Designing a minibinder against a Thalassospira ABC transporter

How does a small helical protein hold on to a surface that is part oil and part water? This site on a Thalassospira ABC transporter mixes greasy side chains with serines, charged groups and exposed loop backbone. Covering the greasy parts pays, but any polar group buried along the way gives up water and needs a new partner.

The target, possibly one domain of the transporter, is: MTQTLAIRDLGVRRAGTDILSGVSCALTTGQVVGVIGPNGAGKSTLLSAVAGHTGFSGTVSWGGSGSGVQPKAGDIGYMPQSCKVSASLTVLETVLLGTHERLGWRVSQGDIARATGILAELSLSHLASRCMTTLSGGQQQLVLLAQRLVRQPRLLVLDEATSALDMSHQISVLMLLKRYVVRHNALALMAIHDLNIAMQYADQLVLIHDGRLVQQDAPESVLSVENIRRCYGLDVDLVARAGGRPVIAPLAQAMA

The starting binder, 63 residues long, is: MSLFEYLLIRAVERYAIAYKKGKNTLSDEDLQKIVKDLAEFFKIVGIDVTEEELEEEIRKIMQ

The two are predicted to dock like this:
Amino acid sequence: MTQTLAIRDLGVRRAGTDILSGVSCALTTGQVVGVIGPNGAGKSTLLSAVAGHTGFSGTVSWGGSGSGVQPKAGDIGYMPQSCKVSASLTVLETVLLGTHERLGWRVSQGDIARATGILAELSLSHLASRCMTTLSGGQQQLVLLAQRLVRQPRLLVLDEATSALDMSHQISVLMLLKRYVVRHNALALMAIHDLNIAMQYADQLVLIHDGRLVQQDAPESVLSVENIRRCYGLDVDLVARAGGRPVIAPLAQAMA
Amino acid sequence: MSLFEYLLIRAVERYAIAYKKGKNTLSDEDLQKIVKDLAEFFKIVGIDVTEEELEEEIRKIMQ
């Protein structure tokens, strides 16, 4: 059944400075929603607030038609900005930590099957016995994503899930998430830095600029020439593709 | 044995190899670094445990 994440007049202040002001939008399950905007726009703060890791004014609710409660942290697959992994656990051990409930939890055959299945989908099966500290940053990101997926959360809040990946791996993650949100009737709310990845692979975008929501809509509408210029300071062409969304082609900039 | 206890034992063993080279035991300084590293990792993966709780569990394992 469809669930909705409803954000109403969300604001966050930090050290007397407004980081986010008046952010309102509603997002439904079955889709991958990209959160975009320049560095310092408030993307990580929005994601942290939705995940319940930062205090905020306004409301955040999650639920079915006609009802909603604030999402509980245990029900969210939250991946925060930038994590340095220094622990000596293996890949499989790390993913299995996502199945935990409380002290005294035990691993079932089903837990192992889900963990190994997710590793296979991410092309990480060959690394299962490797220690996390021996992995590339991109490999660590994929394992941490797998760890969030193993309990099959219906709300994913992903800050930096793909930042250390090359383009082809970013696309693979996005395609996995698109399948996941349909299969599990889930919502993935994720920071996306590459505008062409956001254009081509997100179902909707939320554009944040200077702590405010500029637009929430389909990627083609949000990533207009005007919005990209205003929010990123970048002149672009939108280049048509056969059978697809346009490609964003940056133009040479005039020197100031 | 719970999965948490198992994973903690495996982590301590790997850290002990790294820190004990040329030593008979882990120093209190080595133990505090292990506890800090593990607490940070558990925070990353969403397990809410304090450094004090971790140190207590690690000392039980090392007995």

Every structure and outcome here is computed, so binding is predicted and never measured. Each step makes one or more swaps in the best binder so far, called the parent, and is compared with it.

The starting design has no reliably modelled position on the target, so L7, in its first helix, has no contacts to report. What does L7->I do? Result: a far better predicted binder, which becomes the parent. I7 rests against the target's L89, E93 and L97. Isoleucine branches closer to the backbone than leucine, and that shape probably suits this largely greasy patch.

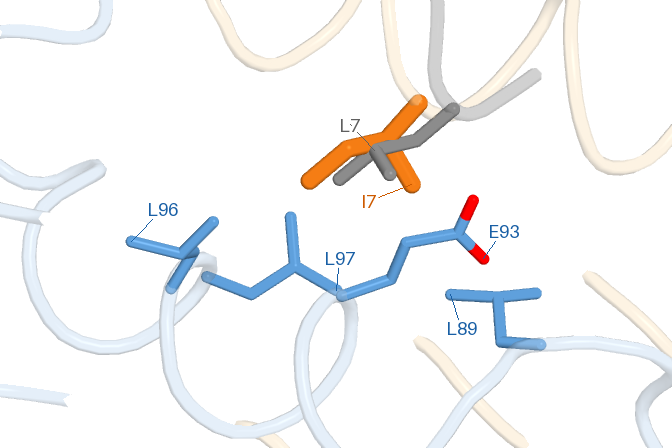
L7->I near target L89, E93, L96 and L97, with the old side chain gray, the new one orange and the target blue. In every panel, a dashed line is a polar contact in that particular model; the description keeps to bonds found in a majority of the models.

Binder L3 touches target L96 and V107 and shares a backbone hydrogen bond with W105. Y15 bonds to the backbone of target S88, while I44, in the second helix, meets C83 and L144. What follows from L3->M, Y15->Q and I44->L together? Result: the design is a better predicted binder, and all three swaps carry forward. M3 keeps the backbone bond and lies against W105 and V107, Q15 bonds to S88, and L44 retains the old contacts. The backbone of binder D37 and F41 also gains bonds to target S86. The second helix may sit better, but no single swap can take the credit.

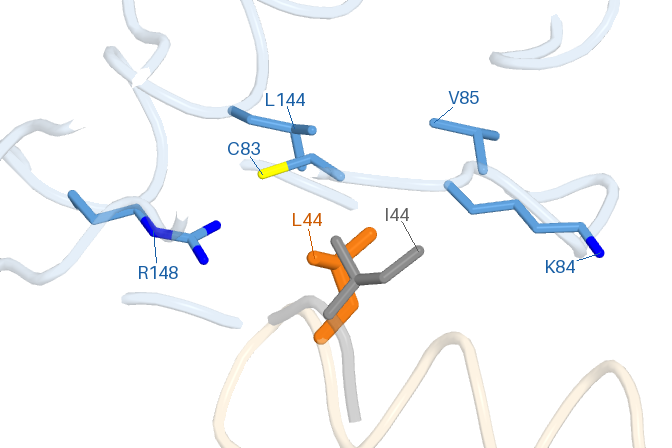
I44->L beside target C83, V85, L144 and R148.

R14, in the binder's first helix, lies against target S88, bonds to its backbone and forms a salt bridge with E93. E40, in the second, only grazes S86. How do R14->Y and E40->P fare? Result: this is a far poorer predicted binder. Y14 touches S88, L89 and T90 but makes neither polar link, and binder F41 loses its bond to S86. Either swap could be responsible.

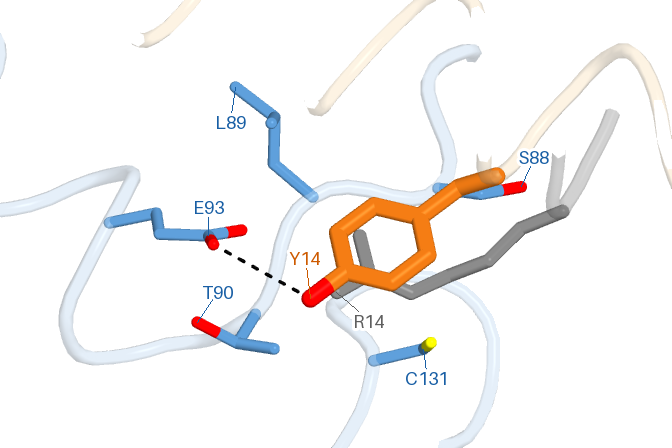
R14->Y near target S88, L89, T90 and E93.

Binder S2 sits against target G104, and R14 and E40 are as before. What about S2->R, R14->T and E40->V? Result: again the predicted binder is far poorer. R2 stays on G104 and V40 leans on S86, but T14 merely touches S88, and binder Q15 loses its bond there. The missing polar links are plausible culprits.

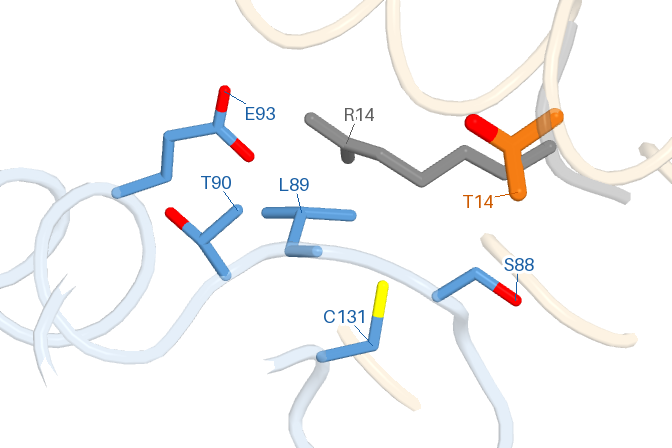
R14->T near target S88, T90 and E93.

What does R14->T do alone, replacing the residue that links target S88 and E93? Result: one swap suffices to make a far poorer predicted binder. T14 still touches S88, and binder R10 takes over the salt bridge to E93, without rescuing the design. Arginine's long arm and several hydrogen-bond donors probably let it serve both partners from position 14, as threonine cannot.

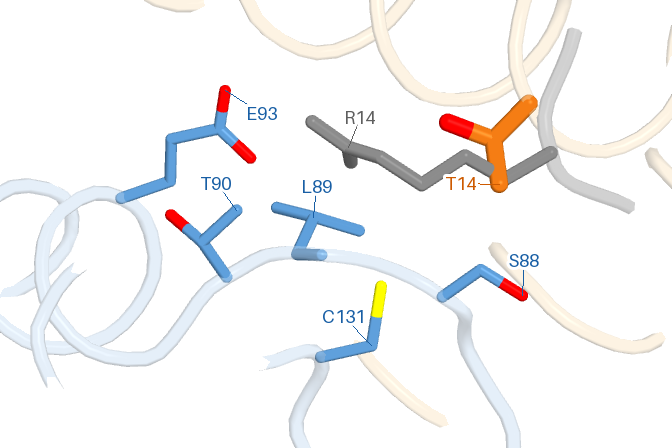
The lone swap R14->T beside target S88, L89 and E93.

D48, in a binder loop, brushes target E101, and I58, in the third helix, has no lasting target contact. Do D48->P and I58->V matter? Result: they give a better predicted binder, the new parent. Neither new residue steadily touches the target, though neighbouring I47 shifts from E101 to H100. The contacts do not explain the gain. Proline may stiffen the loop, or removing an acid near E101 may help, but the two swaps are never separated.

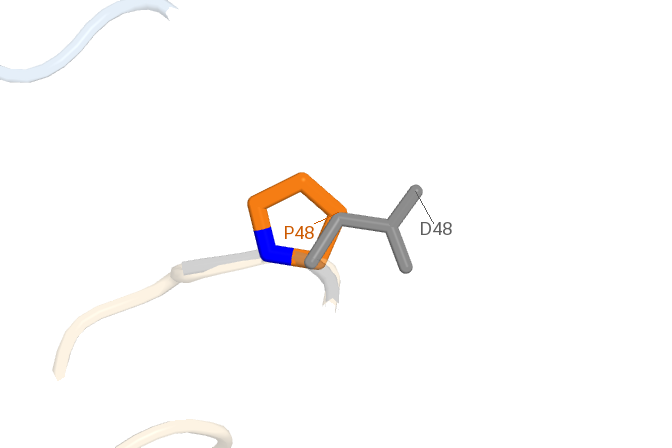
D48->P, with no target residue near enough to draw.

Binder R10 has only a glancing contact with target E93, as L38 does with A87 and L89, while R14 holds S88 and E93. What comes of R10->Q, R14->G and L38->M? Result: a far poorer predicted binder, with no dependable placement on the target. Both arginines able to pair with E93 are gone, and glycine may loosen the helix, though the causes cannot be untangled.

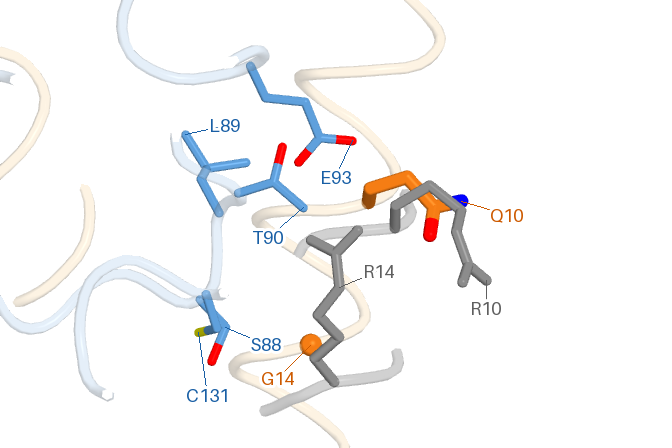
R14->G and R10->Q near target S88, T90 and E93.

Binder E40 hardly reaches target S86. How does E40->P fare by itself? Result: it yields a poorer predicted binder. P40 is just as marginal a contact, but binder F41 loses its backbone bond to S86 and L44 leaves V85. Proline lacks the amide hydrogen that a helix uses, so it likely distorts this stretch.

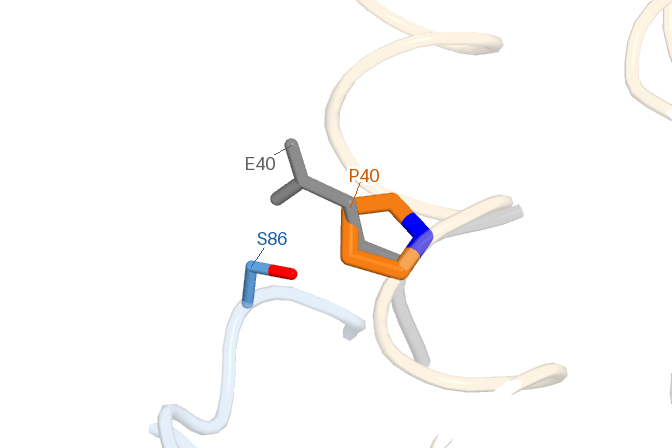
E40->P next to target S86.

Q15, in the binder's first helix, hydrogen-bonds to target S88. What if Q15->E puts a charge there? Result: predicted binding is essentially unchanged, and the parent stays. E15 keeps the bond, adds another to the S88 backbone and touches A87. The cost of stripping water from an acid may offset these extra contacts.

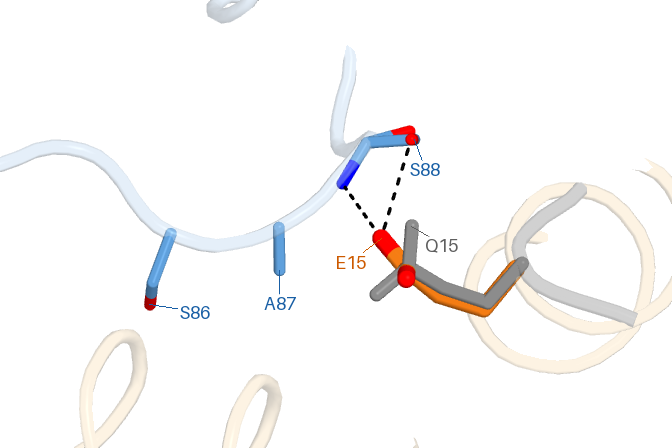
Q15->E beside target S86, A87 and S88.

Binder loop residue I47 rests on target L97 and H100. What happens when I47->V trims one carbon? Result: an equally good predicted binder, or nearly so, and I47 is retained. V47 keeps L97 and lets go of H100, suggesting that L97 is the more important contact.

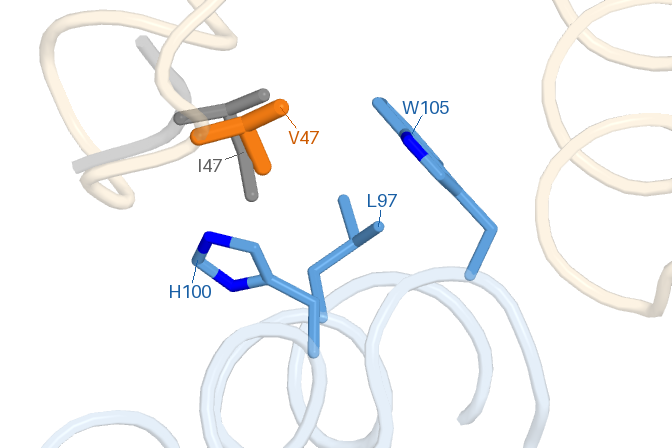
I47->V near target L97, H100 and W105.

Binder S2 touches target G104, while D37, in the second helix, lies against S86 and bonds to it through the backbone. What do S2->Y and D37->H bring? Result: the pair makes a far poorer predicted binder. Y2 and H37 touch the same partners, but the backbone bonds from positions 37 and 41 to S86 vanish, and binder L44 slips off V85. The second helix seems displaced, though either swap could contribute.

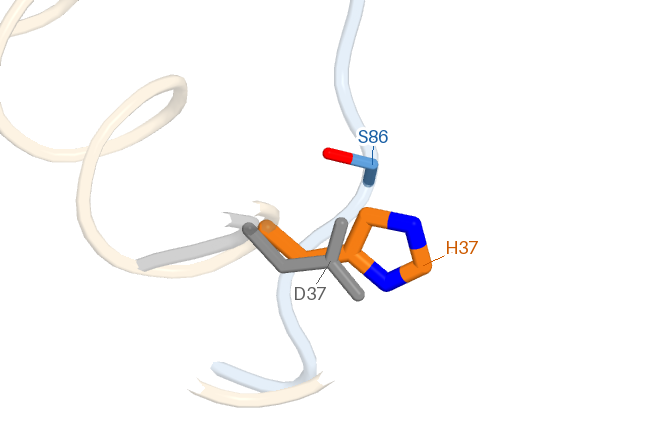
D37->H next to target S86.

How does I47->Q change the binder's contact with target L97 and H100? Result: the predicted binder is poorer. Q47 hydrogen-bonds to the backbone of both residues in place of nonpolar packing. Since valine is tolerated, this spot appears to prefer a greasy side chain to extra hydrogen bonds.

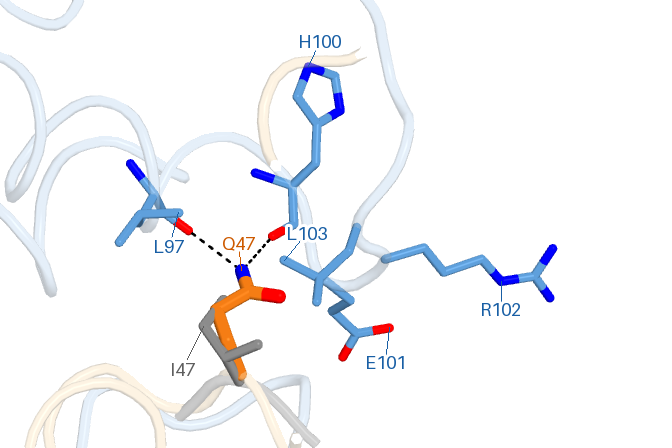
I47->Q near target L97, H100, E101 and L103.

R14->E reverses the charge of the binder residue that spans target S88 and E93. With what effect? Result: a poorer predicted binder, though the drop is smaller than threonine caused in an earlier parent. E14 scarcely reaches S88 and cannot form a salt bridge with E93. Binder R10 now engages both E93 and the S88 backbone, which may cushion the loss.

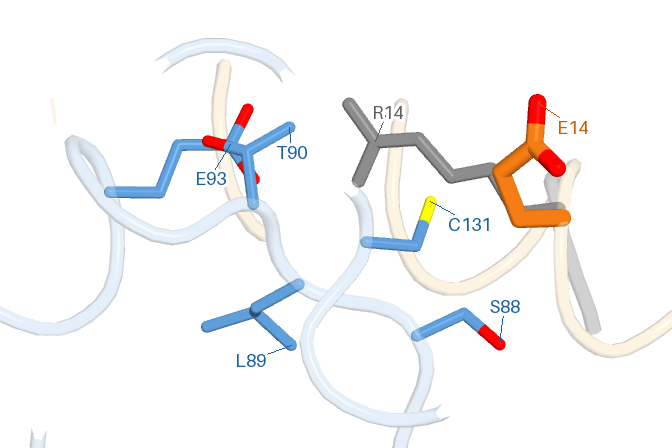
R14->E near target S88, T90 and E93.

Binder L44 sits among target C83, V85 and L144, with a backbone bond to R148. S2 touches G104, and E40 skims S86. Where do S2->T, E40->M and L44->I lead? Result: to a poorer predicted binder. T2 stays on G104, M40 has no stable contact, and I44 misses V85. Both backbone bonds to S86 disappear, and binder F41 trades M132 for L97. A shifted second helix could explain this, but no one swap can be blamed.

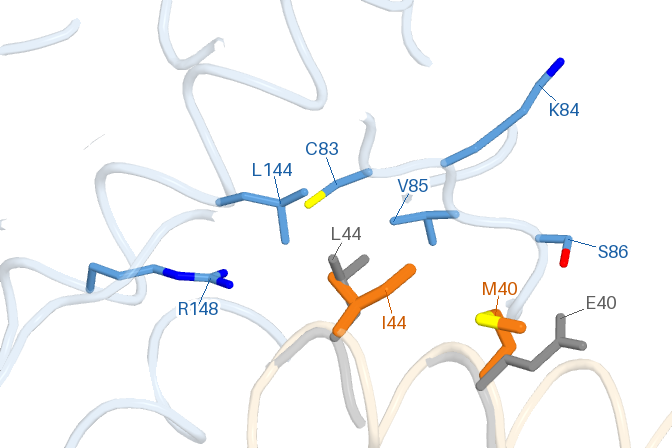
L44->I and E40->M near target C83, V85, S86 and L144.

Binder S2 adjoins target G104, and R14 ties S88 to E93. What do S2->T and R14->Q do? Result: this design is a far poorer predicted binder. T2 gains a bond to the W105 backbone, but Q14 only touches S88, leaving binder R10 to pair with E93. Losing R14 is the likelier cause, given the single swaps at that position.

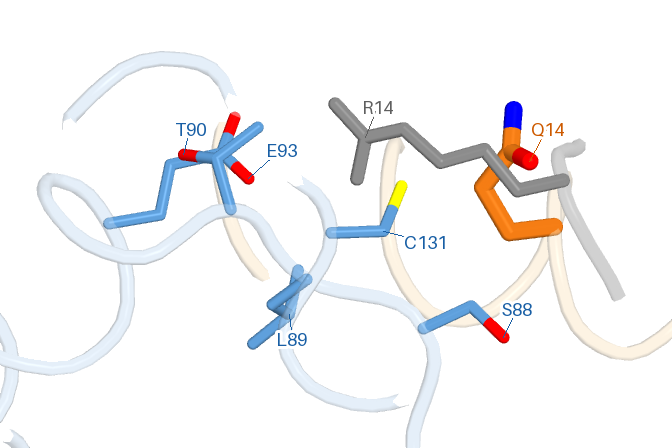
R14->Q near target S88, L89, T90 and E93.

The best design is the parent from the sixth step, carrying L3->M, L7->I, Y15->Q, I44->L, D48->P and I58->V. It is a far better predicted binder than the start, with a confidently modelled interface: MSMFEYILIRAVERQAIAYKKGKNTLSDEDLQKIVKDLAEFFKLVGIPVTEEELEEEVRKIMQ

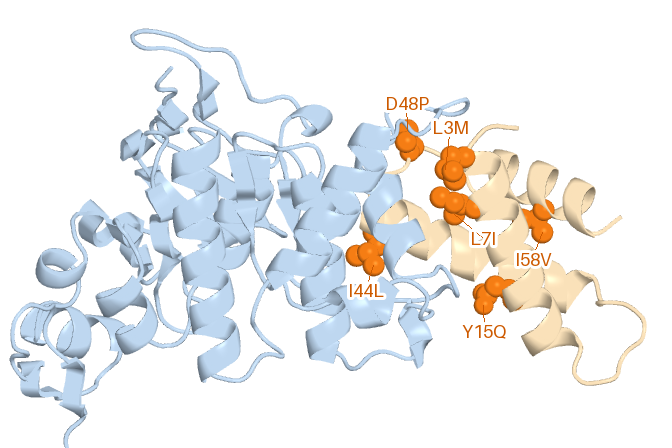
The final complex, with the target pale blue, the binder pale orange and the changed side chains as orange spheres.

What, then, does this target want? The predictions favor a greasy core with well-placed polar links beside it. On the binder's first helix, that means isoleucine at 7 against target L89 and L97, with M3 and F4 covering W105. It also means arginine at 14, reaching both S88 and E93. Position 15 accepts glutamine or glutamate as a hydrogen-bond partner for S88.

On the second helix, the favored design spreads F41 across target V85, A87, L89, T94 and M132, sets L44 against C83, V85 and L144, and keeps backbone bonds to S86, Q147 and R148. The following loop suits a branched nonpolar residue at 47, and P48 with V58 helps as a pair. The predictions argue against replacing R14, putting proline at 40, making 47 polar, or accepting swaps that cost the backbone bonds to S86.